# Substitutions in a minibinder against a DUF7480 protein

The target, a DUF7480 domain-containing protein from Enterobacterales: MQFDETAVVMQQSESVCFNVNDSQDYQPADMGINPRGIPSKEKKFDFSPDLKVSDGKLCIPPSYYHFPDNGQFIVEYVLKSNKNEDITRSVVVILGIKNGHIFNLTPTEKEISLPYCRYAEESASGHYITGACQQ

The starting minibinder, 78 residues long: NEFLDLLRRVAKSKGLSQREIHGNFRRVLFHLAKQVQQSDDPEIERLHDAFEEGMAEDDNERLFAIVDEVIAHLEALQ

Modelled complex:
């Protein structure tokens, strides 16, 4: 089962933010921040995250989650439409952290969507940054 | 029960588009992980592992069947 999207990570002040294309009417329903590589049944998820998409970004303040100075993390969230709760967008981001500097890492095939191509369905609305659509 | 409500919504979504279905399957997997951690129920762990496998194989028919099994199991525990 594929994640629909990934996101570009950026640091804003002390927050870690993810870009959200076509963000109107979408808000997070579920959020998981876990060390990379742990089994699915050991992962922690928040089903009422006190986070919001604002100005085309989903920002994680340090009060919500404090990232260590070094490590690799998997961030997994589902955005839900306010207009139709059956419409969702699943997002996976792999983060590297080196001496407090946070950056994108390339997900493995197991970690990202196997070939669910969004560009053919969303050419008018935008493109995925990592190109989840293979080949 | 918020998880049971999600499961029932997903069970009714069989005729919807892939985009409408796949995010909710992901939410089911997240909730099953929580259930495994909160219980010593080997049936829930089996259903989580089967669901994860079905998601990895992109086997929607199997995933819908497991959703029905989880509903039945949770209702029997109420």
């Amino acid at each position: 089962m594929q994640f629909d999207e990934t996101a570009v990570v950026m640091q804003q002040s002390e927050s870690v933010c993810f870009n959200v294309n076509d963000s109107q009417d979408y808000q997070p329903a579920d959020m998981g921040i876990n060390p990379r590589g742990i089994p699915s049944k050991e992962k922690k998820f928040d089903f009422s995250p006190d986070l919001k998409v604002s100005d085309g970004k989903l920002c994680i303040p340090p009060s919500y989650y404090h990232f260590p100075d070094n490590g690799q993390f998997i961030v997994e969230y589902v955005l839900k439409s306010n207009k139709n709760e059956d419409i969702t967008r699943s997002v996976v981001v792999i983060l590297g952290i080196k001496n407090g500097h946070i950056f994108n890492l390339t997900p493995t095939e197991k970690e990202i969507s196997l070939p669910y191509c969004r560009y053919a369905e969303e050419s008018a609305s935008g493109h995925y940054i990592t190109g989840a659509c293979q080949q | 029960n918020e998880f049971l409500d999600l499961l029932r919504r997903v069970a009714k979504s069989k005729g919807l588009s892939q985009r409408e279905i796949h995010g909710n399957f992901r939410r089911v997997l997240f909730h099953l992980a929580k259930q495994v951690q909160q219980s010593d129920d080997p049936e829930i762990e089996r259903l989580h592992d089967a669901f994860e496998e079905g998601m990895a194989e992109d086997d929607n028919e199997r995933l819908f069947a497991i959703v029905d099994e989880v509903i039945a199991h949770l209702e029997a525990l109420q």

The binder's second helix lies across a site that includes the target's N-terminus, acidic Asp30 and Glu76, and aromatic Phe45 and Phe47. Its third helix meets target Ser40 and Lys41, and its first reaches target Glu85. All structures and outcomes here are computed predictions, so real binding may differ.

Each mutant is made from, and compared with, the running best, which is initially the starting design.

## The second helix and the target's central face

What does H31S do in the second helix? The mutant ranks far lower. Binder His31 rests against target Phe47, and serine keeps that contact, but probably offers the aromatic ring much less surface.

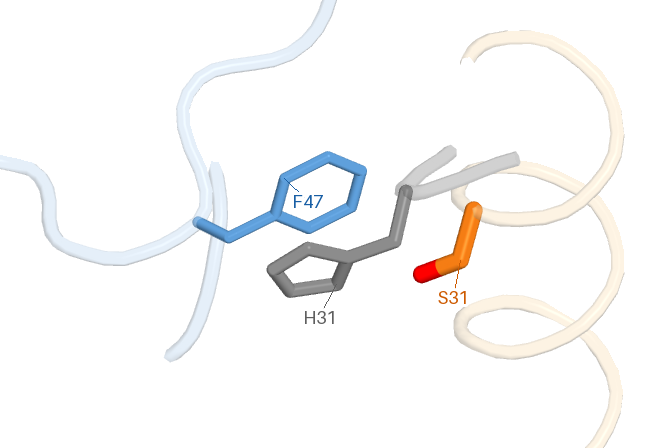
H31S beside target Phe47, with the old side chain gray, the new one orange and the target blue. Only one of the repeated predictions is pictured each time, with dashes for its possible hydrogen bonds; the text follows the consensus of the predictions, so the two can differ.

How does L16V/R27E, in a loop and the second helix, fare? Predicted binding is far weaker. Binder Leu16 only grazes target Asp86, whereas Arg27 lies against target Val78 and forms a salt bridge with Asp30. The mutant cannot be placed reliably. Repulsion from Asp30 is plausible, though the pair leaves each substitution's share unclear.

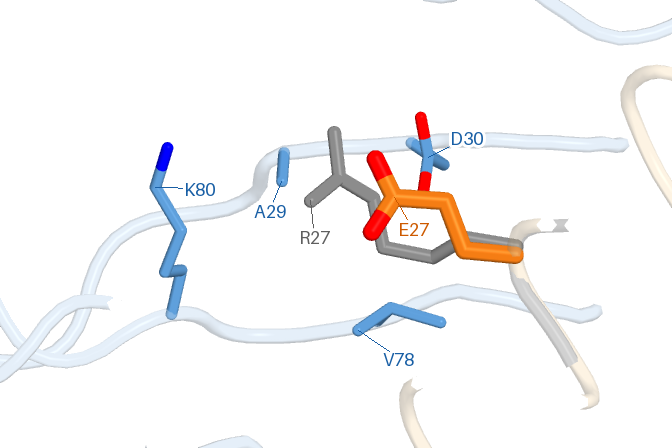
R27E, overlaid on the earlier pose, with target Ala29, Asp30, Val78 and Lys80.

What comes of E20D/R26P, both in the second helix? The ranking hardly moves. Binder position 20 loses faint contact with target Asp86 and Ile87. Binder Arg26 hydrogen-bonds to the backbone of target Met1, while proline meets target Gln2, Phe3 and Ser90 in a shifted pose. New contacts with Gln2 may offset those lost at Met1.

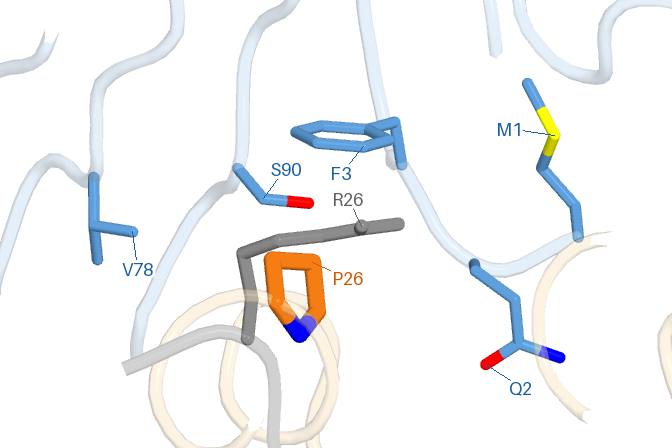
R26P with target Met1, Gln2, Phe3, Val78 and Ser90.

And R27D alone? It ranks far lower. An acid replaces the arginine paired with target Asp30, and no dependable pose emerges. This substitution isolates binder position 27 and suggests that negative charge is poorly tolerated there.

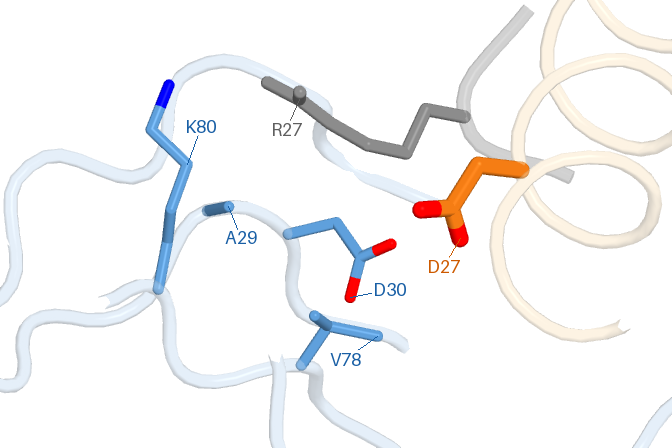
R27D with target Ala29, Asp30, Val78 and Lys80.

## The third helix beside target Ser40 and Lys41

What happens with H31S/H48V? This mutant is predicted to bind far more weakly. In the running best, His31 touches target Phe47, and third-helix His48 hydrogen-bonds to target Ser40. The mutant's placement is uncertain, and because H31S is already costly alone, valine's effect is unknown.

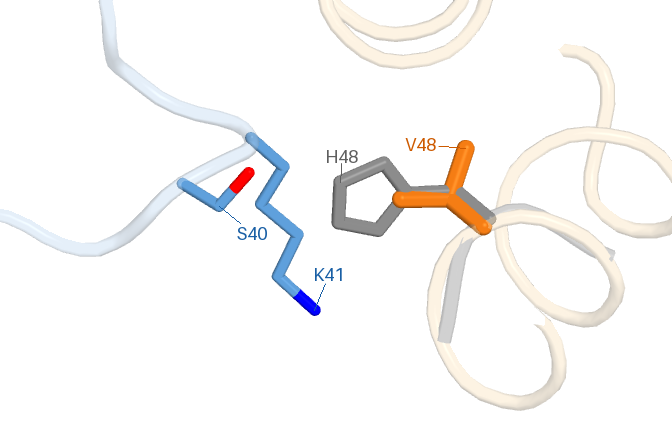
H48V, overlaid on the earlier pose, with target Ser40 and Lys41.

Where does H48F/D58H rank? Higher, and it becomes the running best. Binder Phe48 gives up the hydrogen bond to target Ser40 but stays against Ser40 and Lys41, where a nonpolar ring may suit lysine's hydrocarbon stem. Binder loop position 58 moves its faint contact from the target's N-terminus to Ser113. Elsewhere, binder His22 and Arg26 trade target Met1 for Asp4, and Arg26 also pairs with target Glu76. Neither substitution can be credited alone.

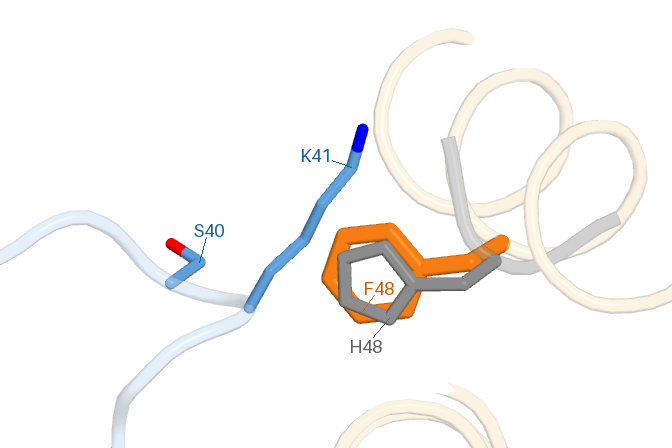
H48F with target Ser40 and Lys41.

## Along the length of the second helix

Does Q18E/F30W make a difference? The mutant ranks about level. Binder position 18 loses a glancing contact with target Gln2. Tryptophan keeps binder Phe30's contacts with target Asp30, Phe45 and Phe47 and adds Glu76, Tyr77 and Val78. A larger ring seems to fit, without evident benefit in this pairing.

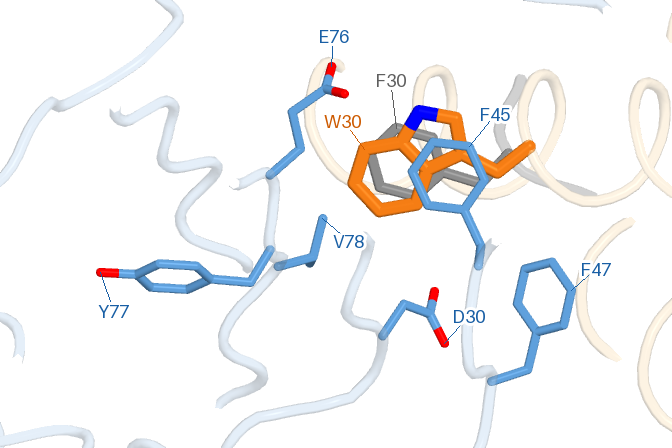
F30W with target Asp30, Phe45, Phe47, Glu76, Tyr77 and Val78.

What about R26K? Predicted binding is essentially unchanged. Lysine keeps the salt bridge to target Asp4 but loses arginine's links to Glu76 and Ser90, which therefore appear dispensable.

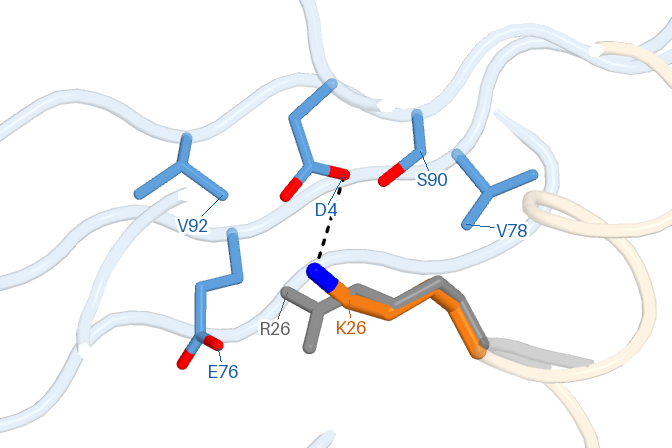
R26K near target Asp4, Glu76 and Ser90.

How does A33E compare? It falls far down the ranking. Binder Ala33 sits lightly against target Ser40, Lys41, Lys43 and Phe45. Glutamate presses closer and hydrogen-bonds to the Lys41 backbone, but binder Gln37 loses contact with target Glu42, and binder Phe48 with target Ser40. The larger, charged side chain may crowd its neighbors.

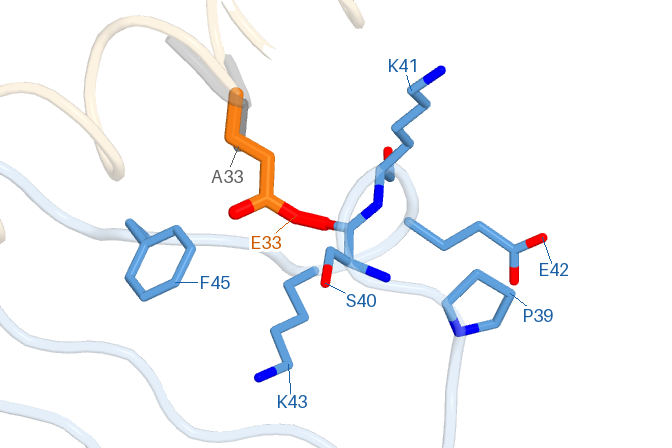
A33E with target Pro39 through Lys43 and Phe45.

What is the effect of H31M? Binding is expected to be weaker. Methionine still touches target Phe47, while binder Arg27 shifts its packing from target Asp30 to Ala29. Together with the serine result, this suggests that histidine's flat ring suits the spot.

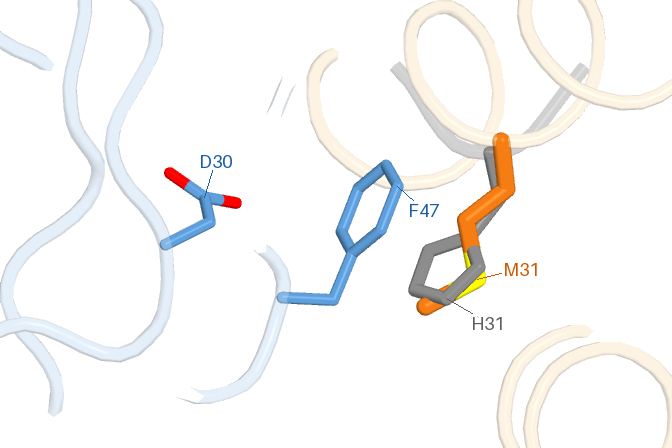
H31M with target Asp30 and Phe47.

What follows from E20S? It is predicted to bind more tightly and becomes the running best. Binder Glu20 leans on target Ile87 and hydrogen-bonds through its backbone to Thr88. Serine gives up the first contact, keeps the second and adds a hydrogen bond to the Thr88 backbone. Its short hydroxyl side chain probably helps fasten the helix to this target strand.

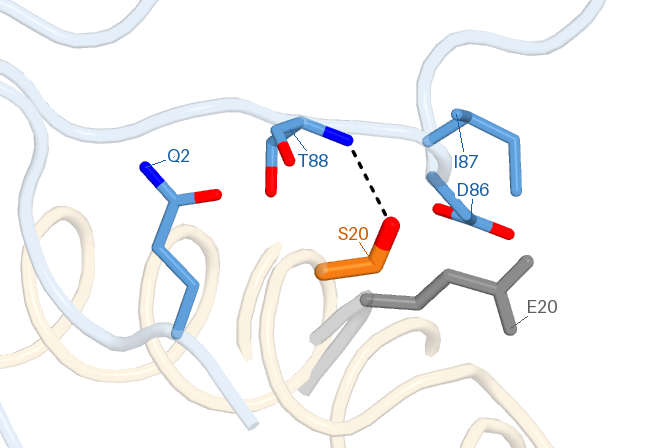
E20S with target Gln2, Asp86, Ile87 and Thr88.

How does the combination R26K/F30W do? It ranks much the same. Binder Lys26 retains target Asp4 and Ser90 but loses Glu76, while binder Trp30 again reaches target Tyr77 and Val78. Wider contact need not mean a higher rank.

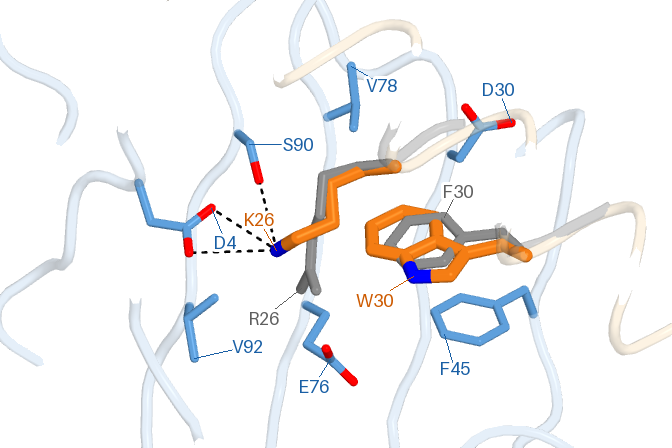
R26K/F30W near target Asp4, Asp30, Phe45, Glu76, Val78 and Ser90.

## The aromatic patch and the rim

What does F30L/D49Y bring? Far weaker predicted binding. Binder Leu30 keeps target Phe45 and Phe47 but loses Asp30 and Glu76, and binder Arg26 lets go of target Asp4. In the third helix, tyrosine replaces Asp49's salt bridge to target Lys41 with a marginal contact. Either substitution could contribute.

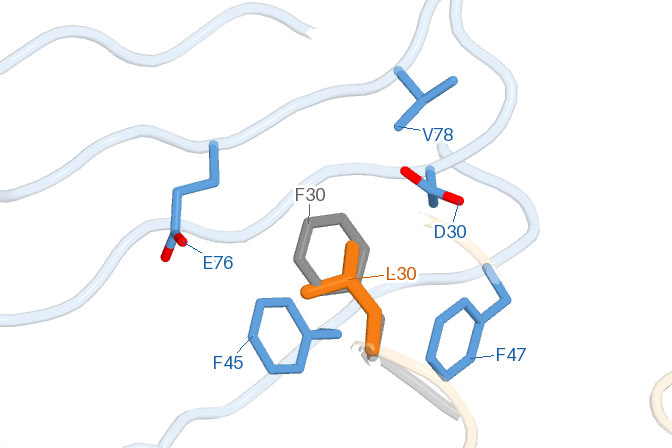
F30L with target Asp30, Phe45, Phe47, Glu76 and Val78.

Where does Q18D/D49A land? About level with the running best. Binder position 18 trades contact with target Phe3 for a hydrogen bond to the Met1 backbone, and Ala49 loses the salt bridge to target Lys41. That bridge seems expendable, which points toward F30L in the previous mutant, although compensation here or a cost of tyrosine there remains possible.

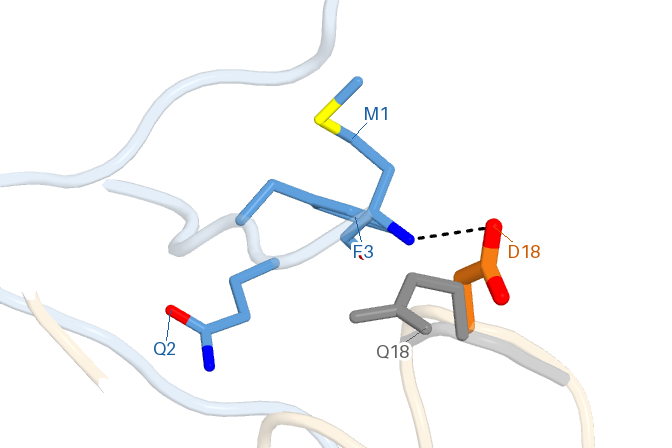
Q18D with target Met1, Gln2 and Phe3.

Does R26K/H58N move the ranking? Not appreciably. Binder Lys26 again holds target Asp4 and Ser90 without Glu76, and loop residue Asn58 loses histidine's slight contact with target Ser113. Neither loss appears to matter much.

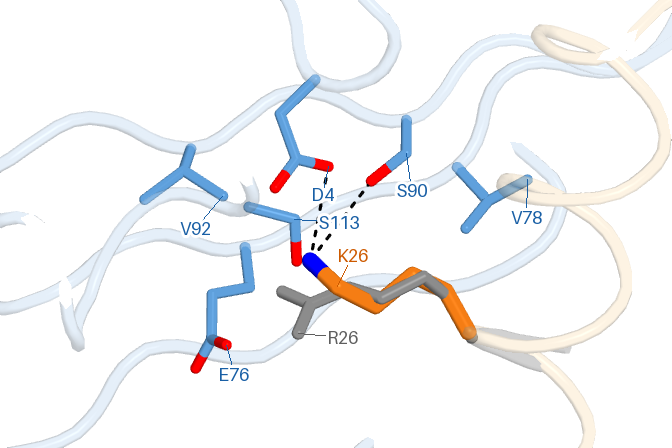
R26K near target Asp4, Glu76, Ser90 and Ser113.

What about R9K/S13Q, in the first helix and the following loop? It ranks lower. Binder Arg9 forms salt bridges with target Glu85 and Asp86, whereas lysine loses them and sits near the like charge of target Lys80. Binder Gln13 hydrogen-bonds to Asp86, which serine only brushes. The lost bridges are a plausible cause, but the substitutions are not tested separately.

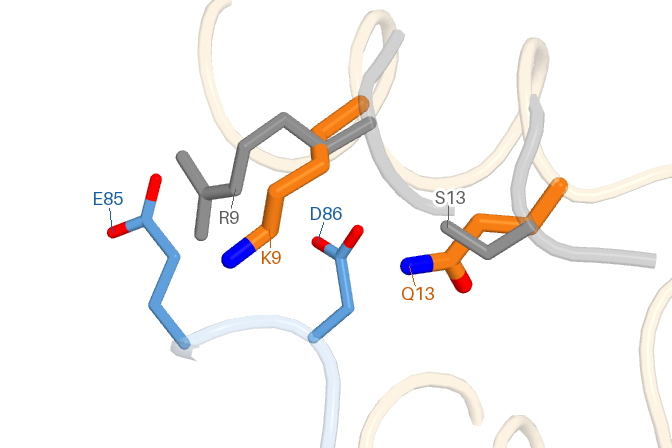
R9K/S13Q with target Glu85 and Asp86.

## The whole interface

The overall best design carries E20S/H48F/D58H and ranks far above the start, with a confidently predicted interface.

Its sequence: NEFLDLLRRVAKSKGLSQRSIHGNFRRVLFHLAKQVQQSDDPEIERLFDAFEEGMAEHDNERLFAIVDEVIAHLEALQ

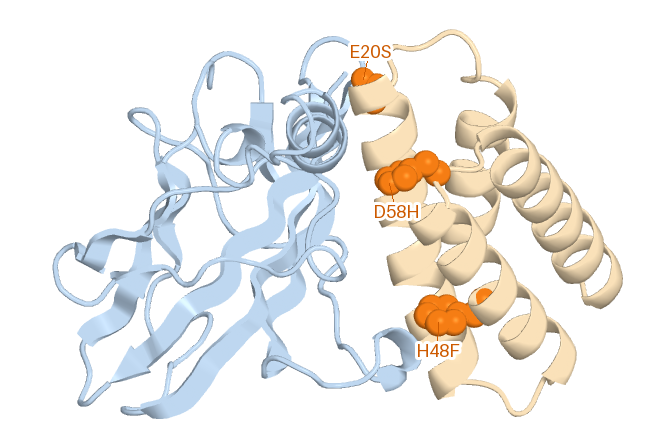
The final complex, with the target pale blue, the binder pale orange and side chains that differ from the start as orange spheres.

The predictions favor a binder whose second helix presents Arg27 to target Asp30, an aromatic ring at position 30 to target Phe45 and Phe47, and His31 to Phe47 as well. They prefer serine at binder position 20, beside target Thr88, and a small alanine at 33. On the flanks they favor binder Phe48 beside target Ser40 and Lys41, at least when introduced with His58, and probably binder Arg9 facing target Glu85 and Asp86.

Binder positions 18, 26, 49 and 58 appear to allow some variation. The changes to avoid in the binder are acids at 27 or 33, serine or methionine at 31, and probably loss of the ring at 30.